# Swaps in a minibinder against a Cupin 2 barrel protein

The target is a Cupin 2 conserved barrel domain-containing protein from Chloroflexota.

Target sequence: MAIRELPVAITHWQGSQHPSLSTIMGIMKNEGLRPYMWSTLPNHRYGIRTHNYDKTLFVIDGTLEIHLPDSNKIVHLRSGDRITIPASVRHMTVVGATGAKCVEASIQRTRRRQ

Starting binder sequence: GKKRVYYYVKDGKPLRVTLYLDEDGILTINRSPATKSEVKKYPEYLSPEDLDEEELRELYERIRERFEEGQ

The two are predicted to dock like this:
């Protein structure tokens, strides 16, 4: 239970090689999700936003910063890292200097328990 | 698969959003540089600047459903 230090869940890739797209798509589909890919140019900034669902995302290539203004924290993600951002958590995504490619999906909270 | 392209301006820079569904059923959403003339030539009703990738995915799937019904 890490809820008091960060309002998000982060998992680092444990393999010796960058994860393949097919591996990540398989992981998320096996969890019952409908993943899609996105890529964005260097230094792109998304505005502060929330969702009415949980958002989960893997970084395939490049880097992201996830700014969490309500906790005054910044999470740094690189290839292989995964973040899950619960519903209603305000966040701003900043794409790193080399761009980013990610696989993302939404999670229906009412079916998920820890 | 089906491809859709939107043009917009963010912080004075012309940008392009491309959404495409490949033959394996994987949707890809890409933001990339564009030109000012492209933005003027293809003005969009909705500004992609105001939508994140999940919102763009939802819009794309809604449009695909209507297109398939209209065939």
């Amino acid at each position: 239970m890490a809820i008091r230090e960060l309002p998000v869940a982060i998992t680092h890739w444990q393999g010796s090689q960058h994860p393949s797209l097919s591996t990540i798509m398989g992981i998320m589909k096996n969890e019952g999700l409908r993943p899609y890919m996105w890529s964005t140019l260097p230094n792109h900034r998304y505005g502060i936003r929330t969702h009415n669902y949980d958002k989960t995302l893997f970084v395939i290539d490049g880097t992201l910063e996830i700014h969490l203004p309500d906790s005054n924290k910044i999470v740094h993600l690189r290839s292989g890292d995964r973040i899950t951002i619960p519903a209603s958590v305000r966040h701003m995504t900043v794409v790193g200097a080399t761009g980013a490619k990610c696989v993302e999906a939404s999670i229906q909270r009412t079916r998920r328990r820890q | 698969g089906k491809k859709r392209v939107y043009y917009y301006v963010k912080d004075g820079k012309p940008l392009r959003v491309t959404l495409y569904l490949d033959e394996d059923g994987i949707l890809t959403i890409n933001r990339s540089p564009a030109t000012k003339s492209e933005v003027k030539k293809y003005p969009e009703y909705l500004s992609p600047e105001d939508l994140d990738e999940e919102e763009l995915r939802e819009l794309y799937e809604r449009i695909r459903e209507r297109f398939e019904e209209g065939q």

All structures and outcomes here are computed predictions, with nothing measured in a lab.

Round 1. The binder takes L to F at position 27 and R to W at position 31, and the predicted consequence is a large loss of binding against the starting design. Both sit in strand 3, where L27 lies against target Y36 and R31 against target T40 and H44, while their backbones hydrogen-bond to target M37 and S39, respectively. The variant cannot be placed reliably on the target. Bulky rings may disturb this pairing of strands, though neither swap can be singled out.

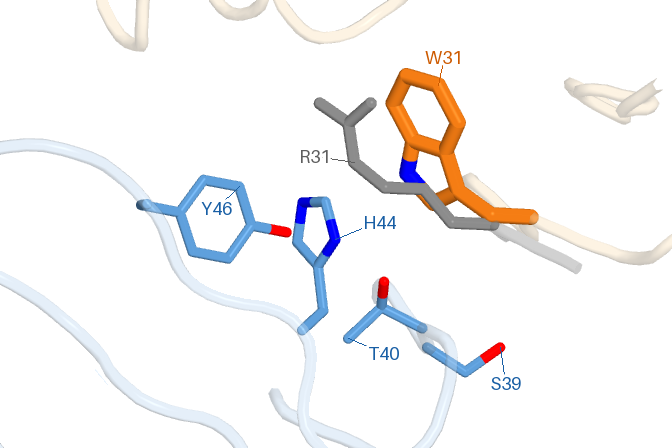
R to W at binder position 31 near target S39, T40, H44 and Y46, with the old side chain gray, the new one orange and target residues blue. Each close-up shows one of several predicted models, with close polar atoms joined by dashes; the discussion ignores those that don't recur across predictions.

Round 2. With E to W at position 53 and R to M at position 57, modelled binding seems far weaker than for the current lead, still the starting design. In helix 2, E53 rests against target Y36, W38 and Y46 and hydrogen-bonds to T40 and Y46, while binder R57 also meets Y36. No dependable complex emerges, so it is only a guess that tryptophan is too large for this aromatic patch.

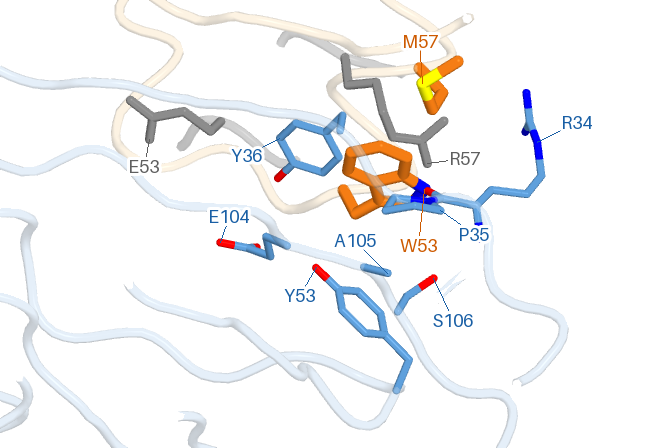
E to W at position 53 and R to M at position 57, overlaid on the earlier pose near target R34, Y36, Y53 and E104.

Round 3. This round evaluates E to I at position 55 and E to D at position 61, and the binder is predicted to bind far more weakly. In helix 2, E55 grazes target R49 and E61 forms a salt bridge with target R34. Removing one acid and shortening the other could weaken the attraction to these arginines, but the variant's placement is too uncertain to confirm it.

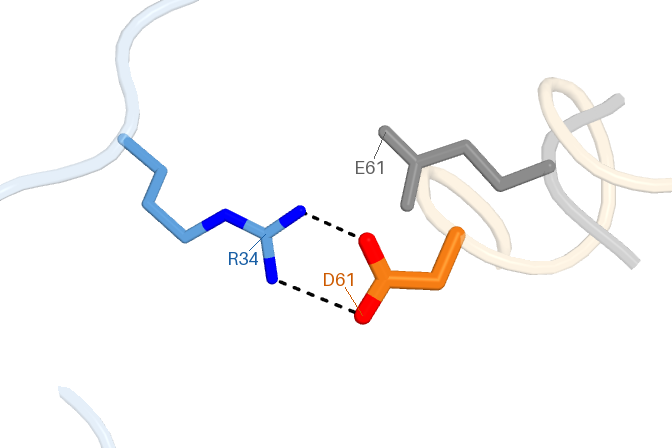
E to D at position 61, with target R34.

Round 4. Swapping R to H at position 57 leaves predicted binding about as it is. Histidine keeps the contact with target Y36 and removes a positive charge from beside target R34, and binder D52 gains contact with target Y46. The repulsion apparently costs little, and the swap is not kept.

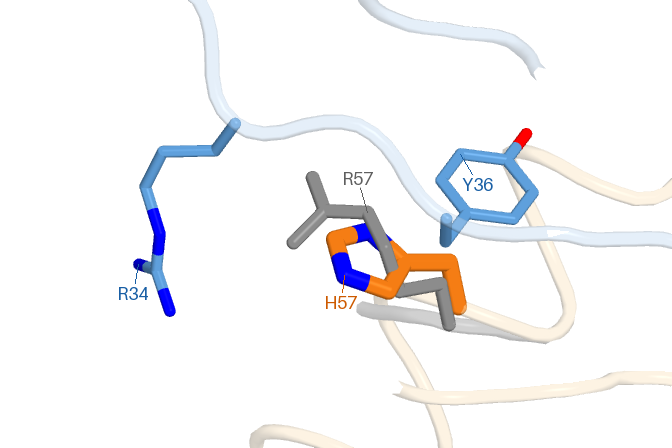
R to H at position 57, with target R34 and Y36.

Round 5. Bearing N to E at position 30 and D to E at position 52, the binder is expected to bind more strongly. In strand 3, E30 gives up the asparagine's hydrogen bond to target S39 and only brushes that residue. In the loop before helix 2, E52 keeps the aspartate's contact and salt bridge with target R49. The longer acid may reach that arginine more comfortably, but the contacts do not clearly explain the gain. Both swaps enter the current lead.

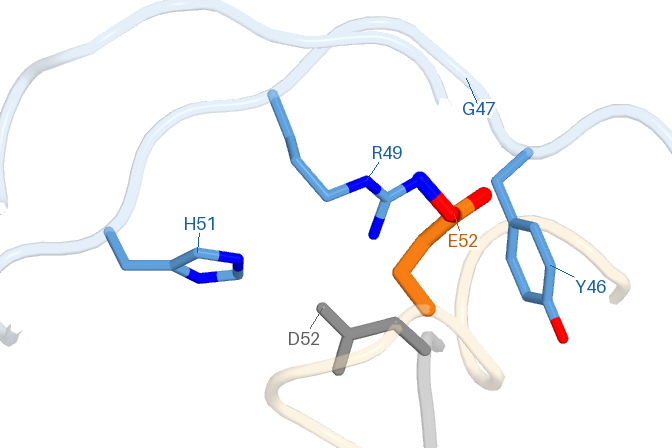
D to E at position 52, with target Y46, G47, R49 and H51.

Round 6. For E to V at position 44 and L to F at position 51, the computed result is a large loss of binding. Neither loop residue has a lasting target contact beforehand, and afterwards F51 merely skims target R49. Binder R31, however, loses its backbone hydrogen bond and packing with target L41, which suggests that loop changes can unsettle strand 3 indirectly.

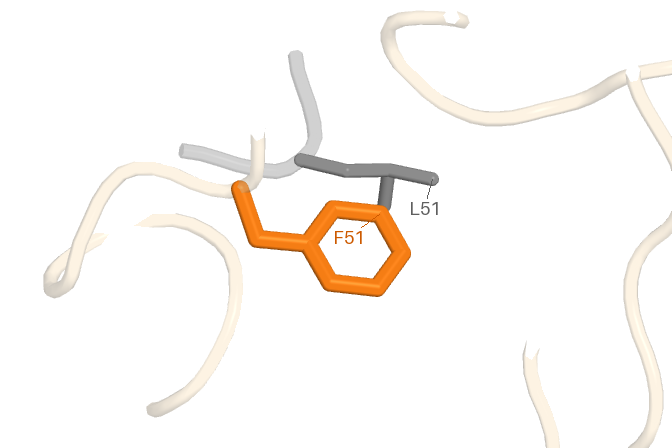
L to F at position 51, with no target residue near enough to draw.

Round 7. With P to F at position 33 and E to P at position 53, predicted binding seems weaker than for the current lead. F33, in strand 3, touches target L41 as the proline did. E53 only grazes target Y36 in the current lead, whereas P53 settles against Y36, W38 and Y46. Binder E49 and E52 gain polar contacts, but binder K10 and L15 lose their packing against target H44 and L41, respectively. Those losses may outweigh the gains.

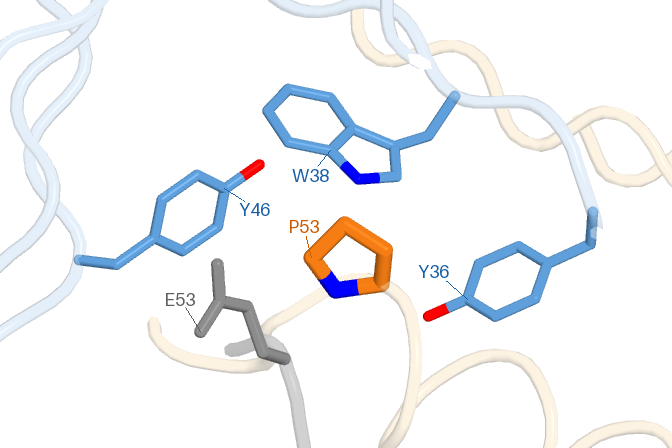
E to P at position 53, with the old binder overlaid on the new pose beside target Y36, W38 and Y46.

Round 8. Evaluated alone, P to F at position 33 gives a binder predicted to bind more weakly. The ring still meets target L41, but binder R31 loses its backbone hydrogen bond and packing there. Compact, rigid proline probably holds this end of the strand in a better shape, and its removal could be enough to explain round 7.

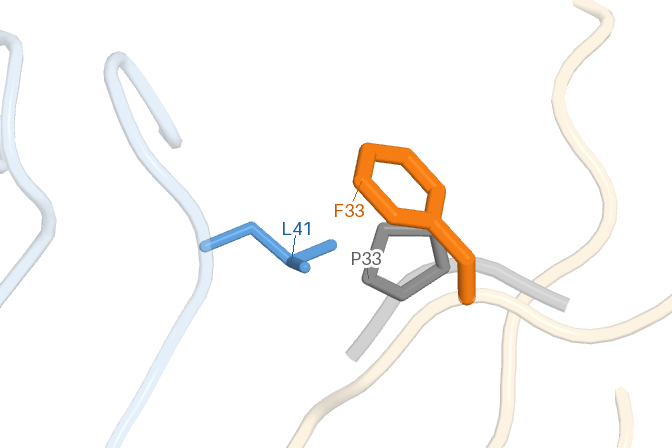
P to F at position 33, with target L41.

Round 9. Swapping K to A at position 10 and E to M at position 52 greatly weakens modelled binding. K10, in strand 1, lies along target H44, and E52 pairs with target R49. Alanine lacks the reach of lysine and methionine lacks the charge of glutamate. Either could matter, but there is no trustworthy bound structure to inspect.

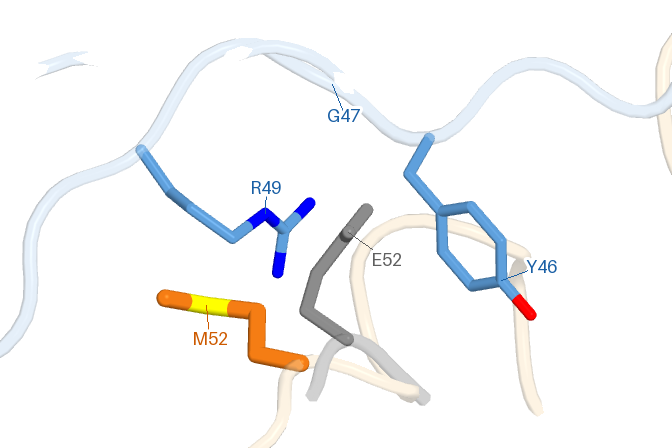
E to M at position 52, overlaid on the earlier pose with target Y46, G47 and R49.

Round 10. Carrying L to M at position 51, the binder is predicted to bind less strongly. The leucine has no stable target contact, and methionine only brushes target Y46 and R49. Binder E52 gains a hydrogen bond to target H51 and a salt bridge to K55, yet binder R31 again loses its hold on target L41. As in round 6, changing this loop appears to come at the strand's expense.

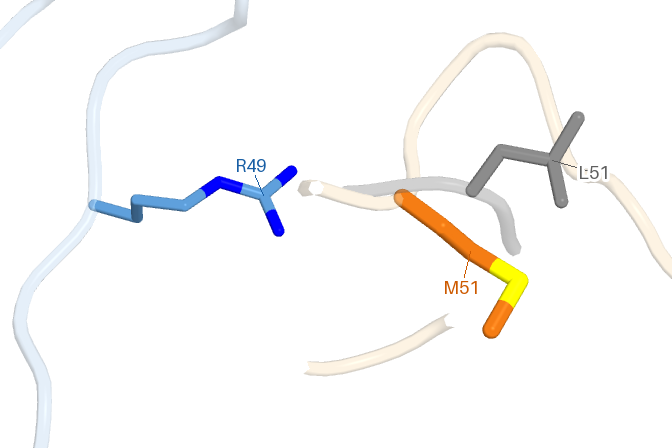
L to M at position 51, with target R49.

Round 11. The swaps are E to N at position 30 and S to D at position 47, and the predicted consequence is a loss of binding. N30 recovers its hydrogen bond to target S39, while loop position 47 makes no lasting contact in either form. The contacts do not account for the loss. A preference for E30 would fit both this and round 5, but neither round isolates it.

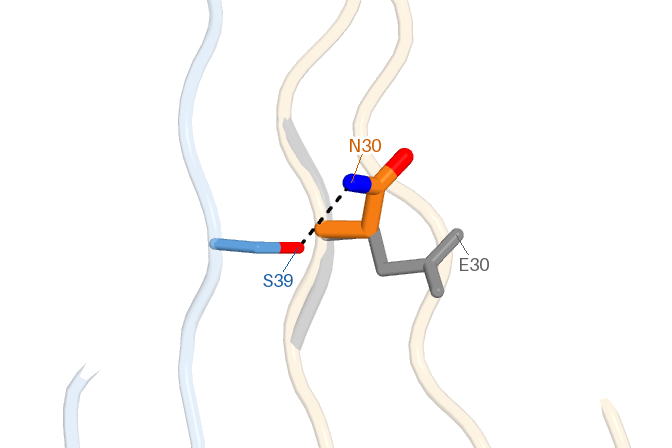
E to N at position 30, with target S39.

Round 12. For I to F at position 29, computed binding strength falls far below that of the current lead. The backbone bonds to target M37 and S39 survive, but the side chain meets target W38 instead of Y36, and the binder shifts. Binder R31 gains a hydrogen bond to target Y46 but parts from L41, and binder E52 no longer lies against target R49. The ring seems too bulky for the middle of strand 3.

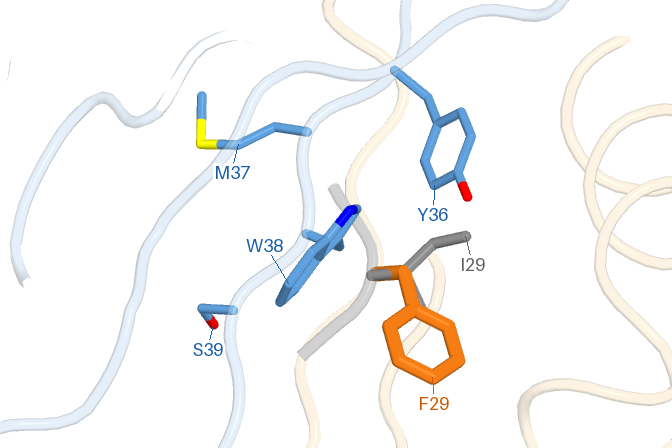
I to F at position 29, with target Y36, M37, W38 and S39.

Round 13. This round evaluates K to I at position 2 and E to P at position 53, and the binder is predicted to bind more strongly. Loop position 2 has no consistent target contact before or after. P53 replaces a glancing touch on target Y36 with packing against Y36, W38 and Y46. Binder I29 now reaches target W38, and binder R31 both rests on and hydrogen-bonds to target Y46. Proline suits aromatic faces and the start of a helix, so it is the likelier cause, though it is never tested alone. Both swaps join the current lead.

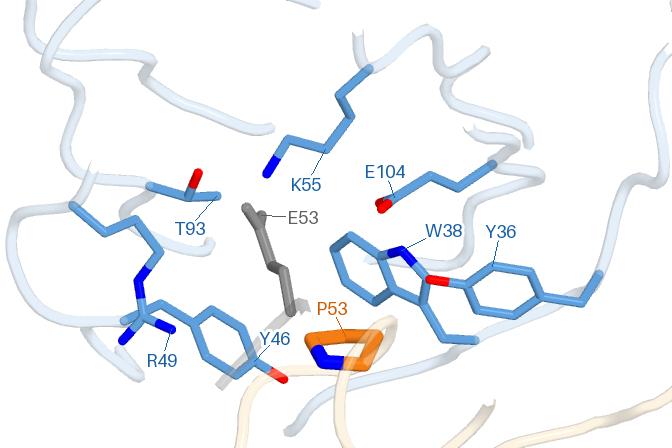
E to P at position 53, with target residues including Y36, W38 and Y46.

Round 14. Swapping E to K at position 54 sharply weakens predicted binding. In helix 2, E54 sits near the like-charged target E104, so lysine might look helpful. K54 keeps the backbone hydrogen bond to target Y36 and the contact with target Y53, and it adds contact with S106. However, binder R57 now lies near the positive target R34, and binder R31 loses its packing against target Y46. These indirect changes may explain part of the loss.

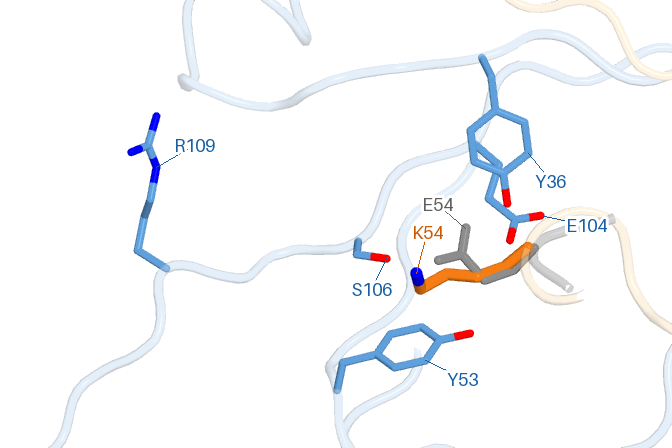
E to K at position 54, with target Y36, Y53, E104, S106 and R109.

Round 15. Bearing Y to P at position 8 and I to S at position 26, the binder is expected to bind far less strongly. Y8, in strand 1, lightly touches target H44, and I26, in strand 3, makes a hydrophobic contact with target M25. The variant finds no convincing position on the target. Proline may disrupt strand 1, and small, polar serine is probably a poor partner for methionine, but the effects cannot be separated.

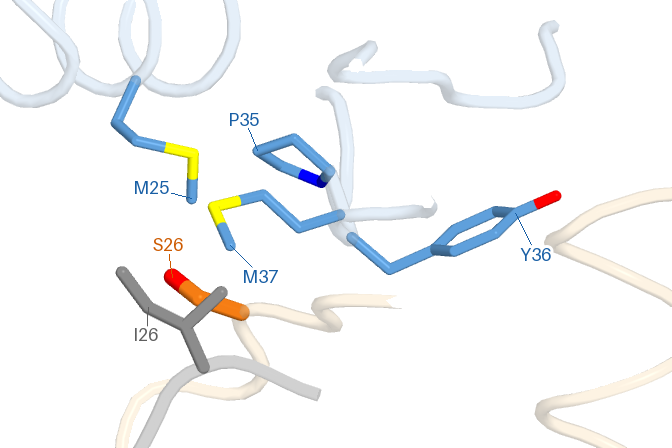
I to S at position 26, overlaid on the earlier pose with target M25, P35, Y36 and M37.

Round 16. For D to H at position 50 and E to I at position 55, the modelled result is a large loss of binding. In the current lead, loop residue D50 hydrogen-bonds to target H44 and E55 forms a salt bridge with target R49. Neither replacement keeps a lasting contact. Binder E54 turns to target R49, giving up its backbone bond to Y36 and its contact with Y53, while binder E61 gains a salt bridge with target R34. The rearrangement apparently cannot make up for the missing acids.

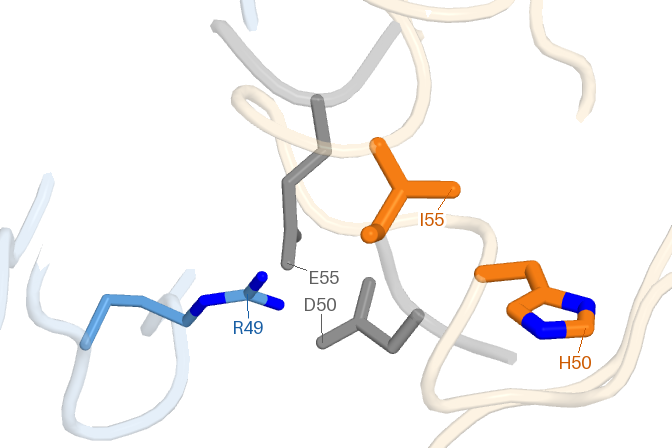
D to H at position 50 and E to I at position 55, with the old binder overlaid on the new pose beside target R49.

Round 17. With T to I at position 28, predicted binding seems stronger than for the current lead. Threonine only skims target M37, whereas isoleucine sits against it, and binder D50 gains a backbone hydrogen bond to target R49. Isoleucine keeps the branched shape that favors a strand and likely offers methionine a better hydrophobic surface. The swap is kept.

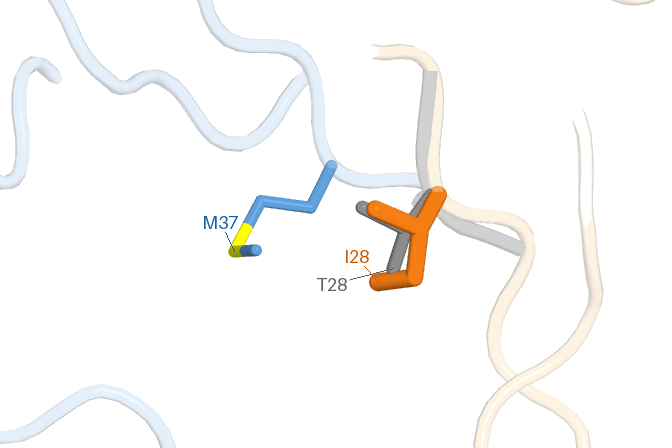
T to I at position 28, with target M37.

The best design is that of round 17, which is predicted to bind far better than the start. It carries K to I at position 2, T to I at position 28, N to E at position 30, D to E at position 52 and E to P at position 53.

Final binder sequence: GIKRVYYYVKDGKPLRVTLYLDEDGILIIERSPATKSEVKKYPEYLSPEDLEPEELRELYERIRERFEEGQ

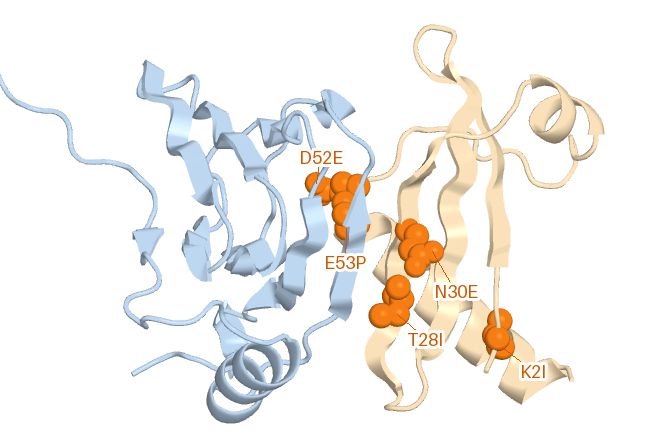
The final complex, with the target pale blue, the binder pale orange and side chains that differ from the start as orange spheres.

The predictions favor a binder whose strand 3 pairs, backbone to backbone, with target M37, S39 and L41. Aliphatic side chains suit this strand: I26 against target M25, L27 against Y36, I28 against M37, and I29 against Y36 and W38. Further along, binder R31 spans target T40, L41, H44 and Y46. Binder P33 and L15 meet target L41, and binder K10 meets target H44.

Around the start of helix 2, the predictions favor proline at position 53, against target Y36, W38 and Y46, with acids on either side. Binder D50 engages target H44, binder E52 engages target R49, H51 and K55, and binder E54 engages target Y36, Y53 and S106. Position 57 accepts arginine or histidine, at least in the starting design.

Single swaps argue against phenylalanine at position 29 or 33, methionine at 51 and lysine at 54. Paired swaps caution, less specifically, against large rings at 27, 31, 51 or 53 and against removing the acids near target R49. A new local contact is not enough, since several variants add one, lose the link between binder R31 and target L41, and are predicted to bind more weakly.